The surface that concerned us was a mostly helical patch on the N-terminal MTTase domain of RimO, the ribosomal protein uS12 methylthiotransferase of Frankia alni. It offered a mixture of acidic side chains, lysines and hydrophobic residues, with a loop along one edge.

The target's sequence was: RRVALVTLGCSRNEVDSEELAGRLAAQGWELVADAADADAVLVNTCGFVDAAKKDSIDALLAADDLRAGDGEPAGAGPRAVVAVGCLAERYGNELAASLPEADAVLGFDAYPSIGEHLDAVLG

We began with this 92-residue minibinder: SSKDEEFYNFVVEQVRKQMAHRGPSPEEQKIVEETLRVFRELFAEYVREGLTPEELAERLGARLSGLAGSKIYRKAYRTIKRLMLLHPVIYP

Modelled complex:
Amino acid sequence: RRVALVTLGCSRNEVDSEELAGRLAAQGWELVADAADADAVLVNTCGFVDAAKKDSIDALLAADDLRAGDGEPAGAGPRAVVAVGCLAERYGNELAASLPEADAVLGFDAYPSIGEHLDAVLG
Amino acid sequence: SSKDEEFYNFVVEQVRKQMAHRGPSPEEQKIVEETLRVFRELFAEYVREGLTPEELAERLGARLSGLAGSKIYRKAYRTIKRLMLLHPVIYP
Repeated sequence: RRVALVTLGCSRNEVDSEELAGRLAAQGWELVADAADADAVLVNTCGFVDAAKKDSIDALLAADDLRAGDGEPAGAGPRAVVAVGCLAERYGNELAASLPEADAVLGFDAYPSIGEHLDAVLG
Repeated sequence: SSKDEEFYNFVVEQVRKQMAHRGPSPEEQKIVEETLRVFRELFAEYVREGLTPEELAERLGARLSGLAGSKIYRKAYRTIKRLMLLHPVIYP
């Protein structure tokens, strides 16, 4: 299964994305650079300043726009969009309620088993 | 007011990007522009009167109820409503 990791915000998120990438690879996921080629898109959100929150929401909506539509052939885009990162951690309940475009909103507690969480979302 | 304008512009930008991605017909584009025109008026009321995001969405749906059969209207409405619900997350 293929995952695209989209990293928002500052260098702090870059460190977390490196950890997530390592865990995903160890858990059998293929990391791909192009979200259109992935089965799942993992957006590492940033909630530190207003602009970063808007960028994170924009990235989640952009990932959903790539989503394979009903009746489209297999491989037409990702089937899951998942939010992680500090926006997801701080505002998980509000974000999940307001953006059903995100199939899951996961806190930092999910990082050790991130691949299992992505498998569950893909079903 | 500049943060309100920034948020308003963010919502409009997202609606336009999502609709442009779909390749709307000229008729569908008119529906999007009418929806955005009413949204602009309601956003001014939202700021001025202290409406909730839910109240803005209810008024938008009521004013544009004649468009409820249009798929592109329903998508634009959904985008506006969902992003308005995130206003307190962005500007707590």

Every structure here was computed, and every verdict on binding was a prediction of interface quality, untested by experiment. A script chose the substitutions, and each mutant was built on and compared with the best design so far, which I'll call the template.

In the presence of F10→Y/K17→R/L86→W, predicted binding to the target appeared diminished. These substitutions enlarged side chains in the binder's first and fourth helices. Neither the starting design nor the mutant could be placed reliably on the target, so there were no contacts to explain the decline.

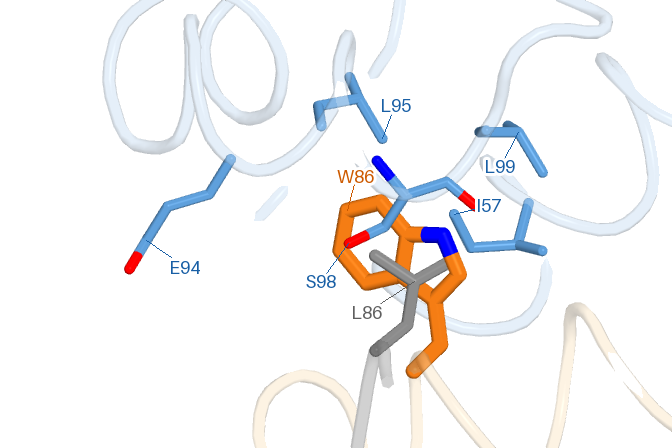
Binder L86→W with target I57, L95, S98 and L99; in the close-ups, old side chains are gray, new ones orange and target residues blue. These views use one predicted model apiece and draw its polar contacts as dashes; only those that persist from model to model count as bonds in the text.

As far as modelled binding went, A44→P/R82→N/L85→Q was highly beneficial. The binder now took up a well-defined position, with N82 in its fourth helix resting against target S98 and Q85 hydrogen-bonding to the same serine. Neutral amides plausibly suited that small polar residue. Binder P44, in the second helix, made no lasting contact, though the credit could not be divided among the substitutions. This mutant became the template.

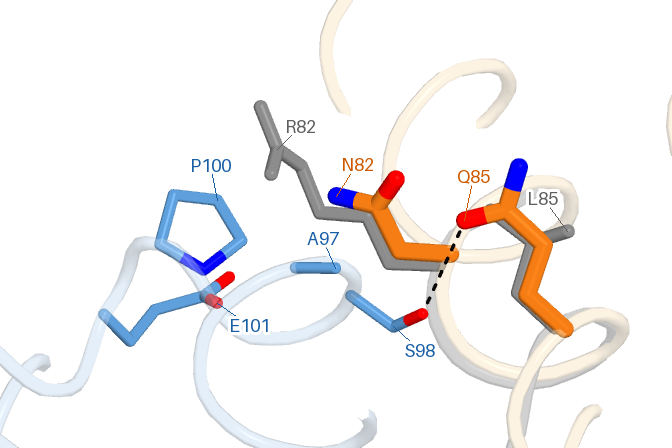
Binder R82→N/L85→Q with target A97, S98, P100 and E101.

The next change was H21→R/Q85→T/L86→N, and the predicted hold on the target was much looser. In the template, binder H21 had hydrogen-bonded to the backbone of target D65, Q85 had bonded to target S98, and L86 had nestled among target I57, L95, S98 and L99. The mutant had no dependable placement. A polar asparagine in that largely greasy site was one likely cause.

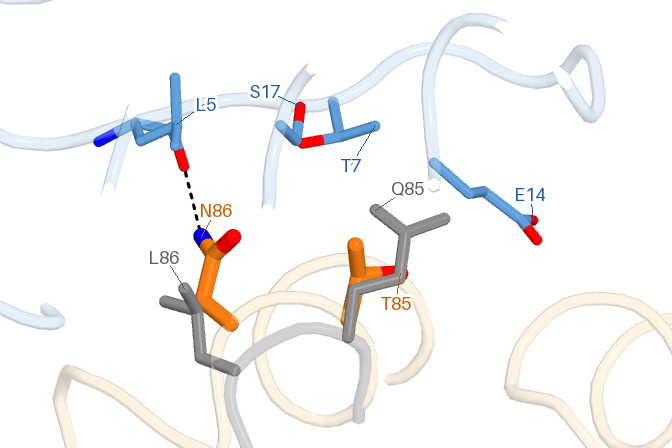
Binder Q85→T/L86→N with target L5, T7, E14 and S17, the old binder overlaid on the new pose.

With V89→S/Y91→I, binding would probably be severely compromised, according to the prediction. Binder V89 had leaned on target Y91 and E94, its backbone bonding to target K53. The binder's own Y91, in the terminal loop, had lain against target D50 and hydrogen-bonded to K54. Serine offered less nonpolar surface and isoleucine no hydroxyl, which may explain why no convincing complex emerged.

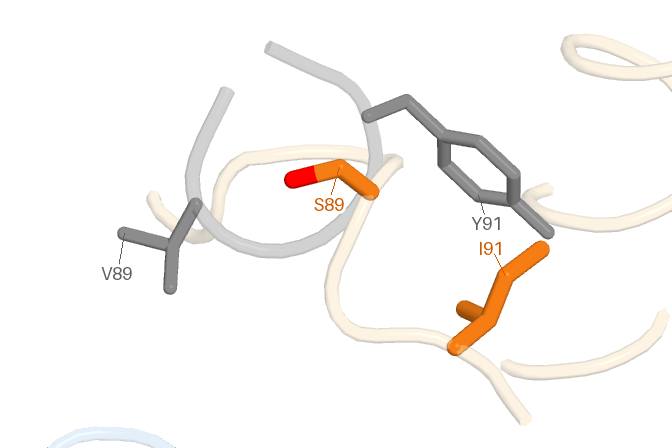
Binder V89→S/Y91→I, the old binder overlaid on the new pose, with no target residue near enough to draw.

Binding-wise, the F10→Y/V89→Y mutant was predicted to be badly impaired. Binder F10 had sat against target K54 and I57, and V89 against target Y91 and E94; now the whole arrangement was uncertain. Burying a hydroxyl at the first site or crowding a ring into the second could have been responsible.

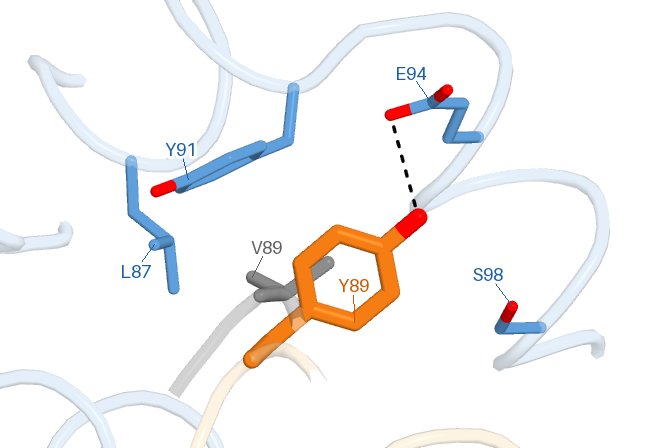
Binder V89→Y with target L87, Y91, E94 and S98.

In the presence of K75→P/Q85→L, computed binding appeared greatly diminished. The binder's fourth helix gave up the salt bridge from K75 to target E101 and the hydrogen bond from Q85 to target S98, and no clear docking remained. Proline may also have distorted the helix.

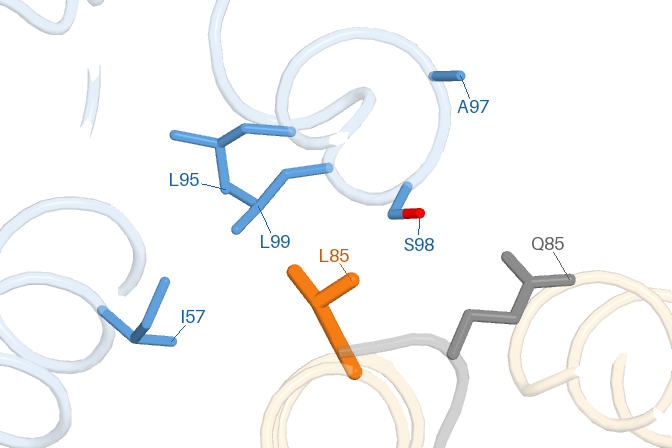
Binder Q85→L with target I57, L95, A97, S98 and L99.

For predicted binding, Q18→R/P24→V was slightly beneficial. Q18, in the binder's first helix, had only grazed target L61, D65 and E101. Arginine lay against L61 and E101 and formed salt bridges with target D64, D65 and E101, so its length and charge seemed to suit this acidic corner. Binder loop position 24 had no stable contact before or after. Elsewhere, binder L83 met target L61, while binder K75 lost its bridge to E101. Both substitutions were carried forward.

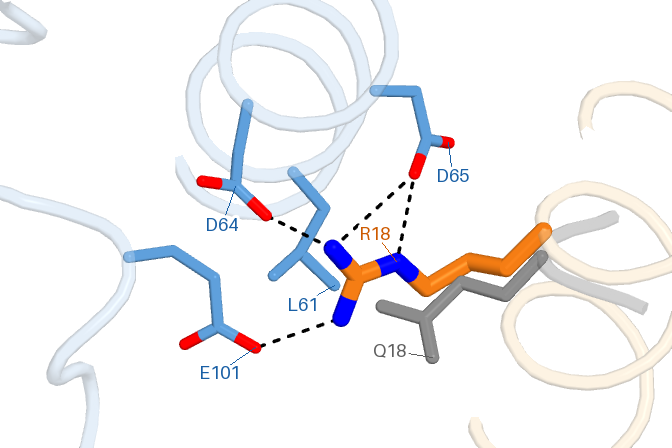
Binder Q18→R with target L61, D64, D65 and E101.

Then came K17→E/S70→N/K75→P, and the modelled grip was far looser. Binder K17 had formed a salt bridge with target D58, whereas glutamate put a negative charge beside it. Binder R18 picked up D58 but lost its bridge to target D64 and its packing against E101, and binder Q14 stopped packing against D58. Repulsion was the natural suspect, since binder positions 70 and 75 had no persistent contacts, but the helical proline could have contributed.

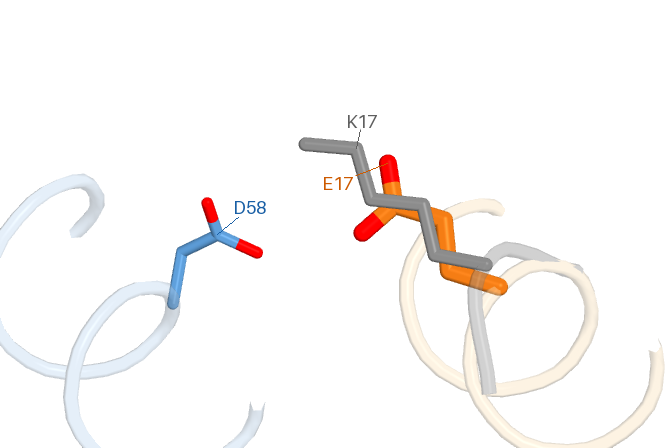
Binder K17→E with target D58.

If F10→W/Q85→H/L86→H were made, binding was expected to be heavily compromised. Binder F10 and L86 had flanked target I57, with Q85 bonding to target S98, and the mutant found no trustworthy position. Tryptophan may have been too bulky, or histidine too polar for the leucine's site.

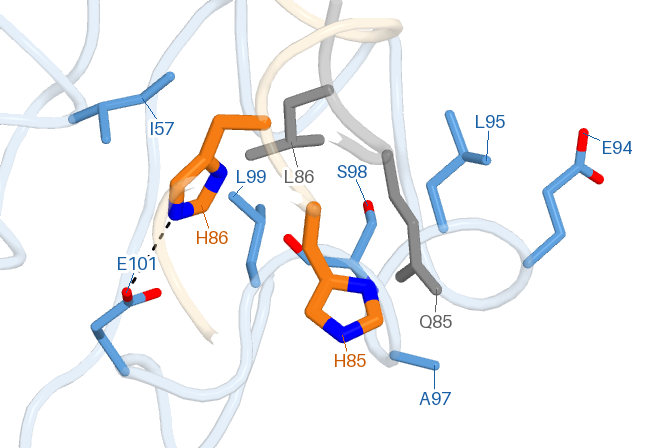
Binder Q85→H/L86→H with target I57, L95, S98 and L99.

In terms of computed binding, the R18→Y/K75→N mutant was strongly impaired. Its placement became unreliable. Binder K75 had no longer been engaging the target, so the likelier cause was that tyrosine could not replace the arginine's salt bridges to target D64, D65 and E101.

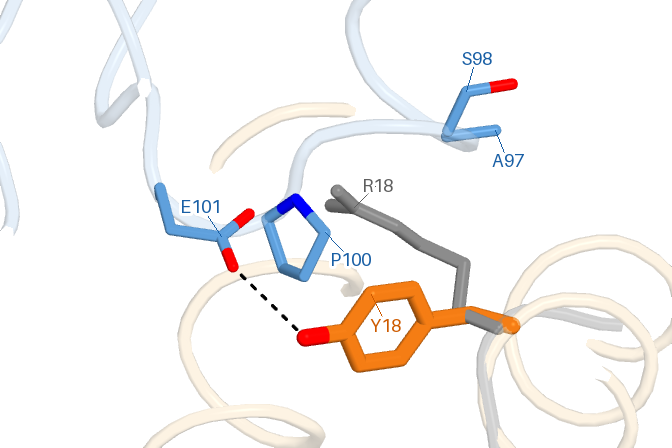
Binder R18→Y with target A97, S98, P100 and E101, the old binder overlaid on the new pose.

With R78→P/T79→M present, predicted binding appeared slightly enhanced. Neither fourth-helix position had been in regular contact with the target, and afterwards M79 merely brushed target E101. Binder R18 traded target D64 and E101 for a salt bridge to D58 and a hydrogen bond to the backbone of L61. These shifts did not clearly explain the small gain, but this mutant became the template.

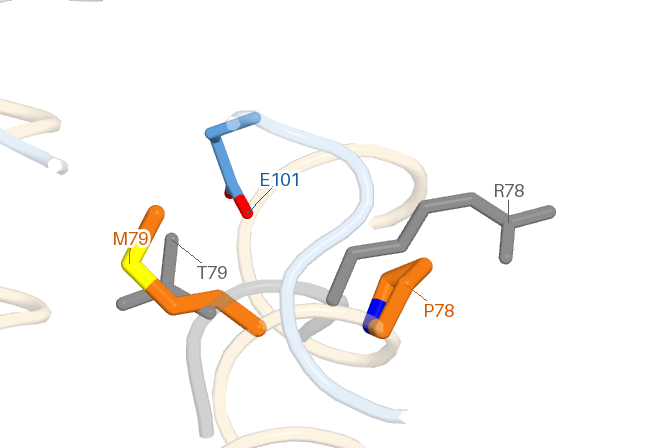
Binder R78→P/T79→M with target E101.

As far as expected binding went, Q14→L/R18→M was very detrimental. Binder Q14 had hydrogen-bonded to target D58 and rested on D58 and L61, while R18 had bridged target D58 and D65. Nonpolar replacements could not partner those carboxylates, which probably explained the loss of a defined complex.

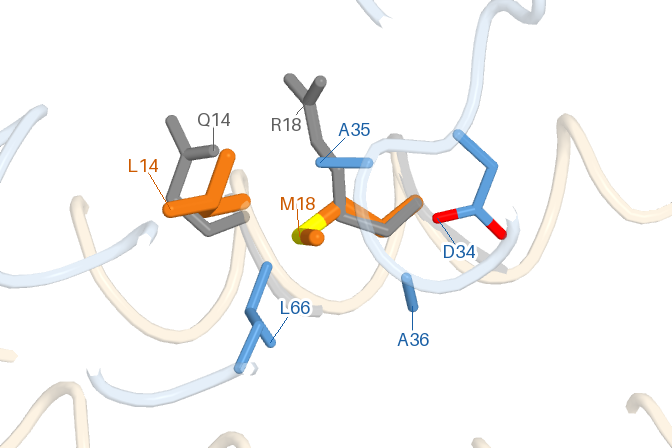
Binder Q14→L/R18→M with target D34, A35, A36 and L66, the old binder overlaid on the new pose.

The change P78→R/N82→R left the predicted hold neither appreciably tighter nor looser. Binder R78 stayed out of the interface. R82 kept the asparagine's contact with target S98, bonded to its backbone, touched P100 and formed a salt bridge with E101. Binder R18 and R22 gained contacts too, all without evident benefit. Since both arginines were starting residues, N82 seemed dispensable in this background. The template stayed.

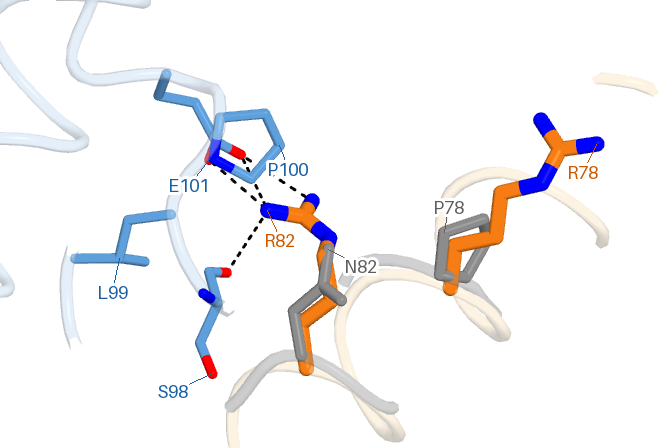
Binder P78→R/N82→R with target S98, L99, P100 and E101.

With K3→R/K30→A/P88→S, modelled binding was essentially untouched. Binder position 3 lost its salt bridge to target D50, position 30 remained uninvolved, and S88 just skimmed target E94. Among other shifts, binder R22 gained a bridge to target D70, and binder Y91 lost its bond to target K54. The K3 bridge was perhaps minor, or its loss was offset. None of these substitutions was kept.

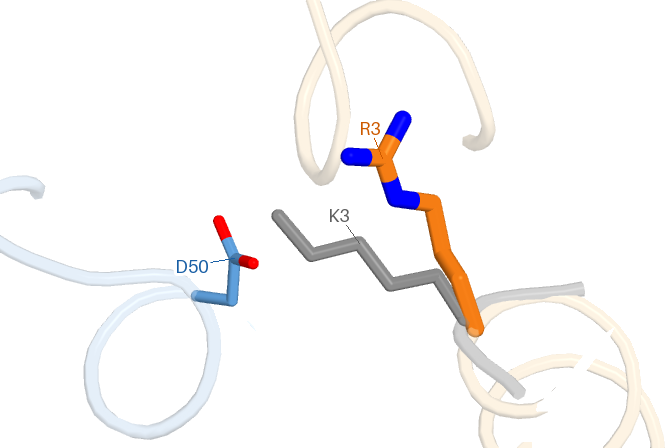
Binder K3→R with target D50.

Binding-wise, L86→N/I90→W was computed to be sharply impaired. Binder L86 had occupied the hydrophobic site around target I57, L95 and L99, and I90 had lain against target D50, K54 and I57. As before with asparagine at 86, no credible placement survived, although the bulky tryptophan could have shared the blame.

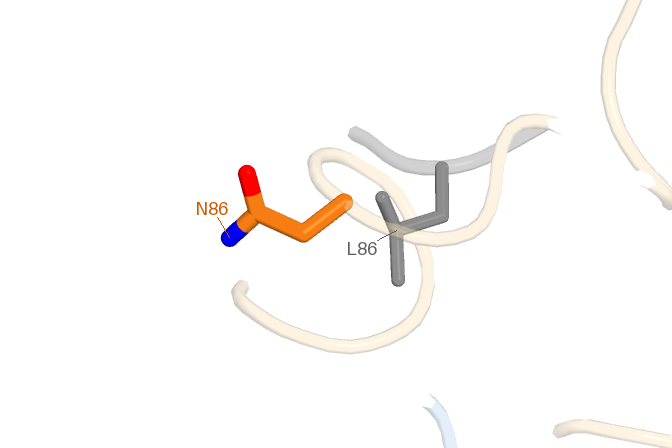
Binder L86→N, the old binder overlaid on the new pose, with no target residue near enough to draw.

In the presence of E5→R/P78→D, predicted binding appeared about the same. Neither binder position held on to the target before or after, which probably accounted for the tolerance of new charges. Hydrogen bonds appeared from binder Q85 to target S98 and from the binder's I90 backbone to target K53, but the template was retained.

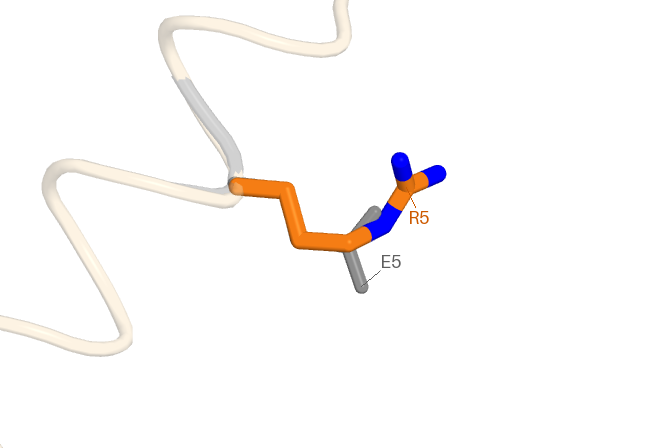
Binder E5→R, with no target residue near enough to draw.

For modelled binding, F10→Q/R18→T/Y91→R was highly detrimental. It removed the binder's ring against target K54 and I57, its arginine bridging target D58 and D65, and its tyrosine beside target D50 and K54. The mutant could not be positioned with any certainty, and any of these losses might have mattered.

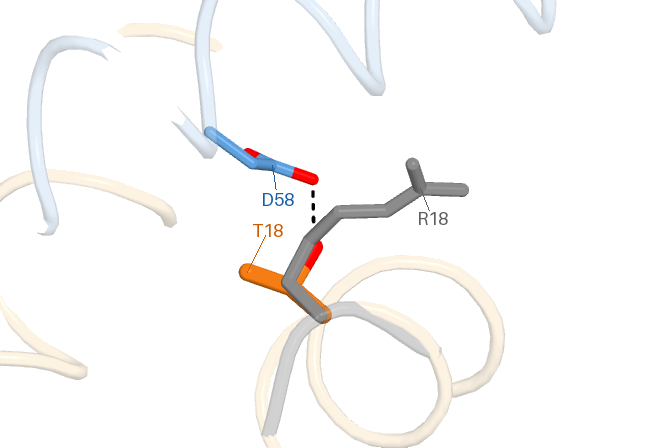
Binder R18→T with target D58, the old binder overlaid on the new pose.

The best design overall therefore carried Q18→R/P24→V/A44→P/R78→P/T79→M/R82→N/L85→Q. It had a confidently modelled interface and was predicted to bind far better than the start.

Its sequence was: SSKDEEFYNFVVEQVRKRMAHRGVSPEEQKIVEETLRVFRELFPEYVREGLTPEELAERLGARLSGLAGSKIYRKAYPMIKNLMQLHPVIYP

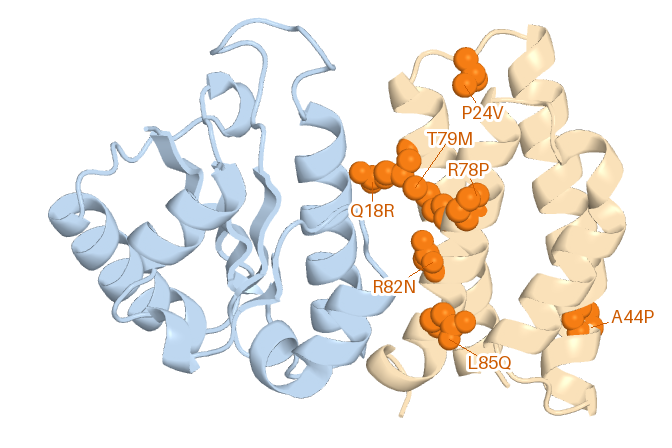
The whole final complex, with the target pale blue, the binder pale orange and side chains that differ from the start as orange spheres.

So what did this target want? The predictions favored a hydrophobic centre, with binder F10, L86 and I90 around target I57, and L86 also reaching target L95 and L99. Beside it, they favored a compact V89 against target Y91 and E94, and the binder's aromatic Y91 at target D50 and K54. Along the binder's first helix, they favored hydrogen-bond donors and positive charges, Q14, K17 and R18, facing target D58 and D65, with H21 alongside. Glutamine at binder position 85 seemed worth keeping, although its bond to target S98 came and went, while positions 3, 5, 30, 78, 82 and 88 tolerated the alternatives tried.

Because substitutions always came in groups, each preference remained an inference. With that caution, the predictions argued against polar or oversized residues in the hydrophobic centre, against a negative charge facing target D58, and against trading binder R18 for an uncharged side chain.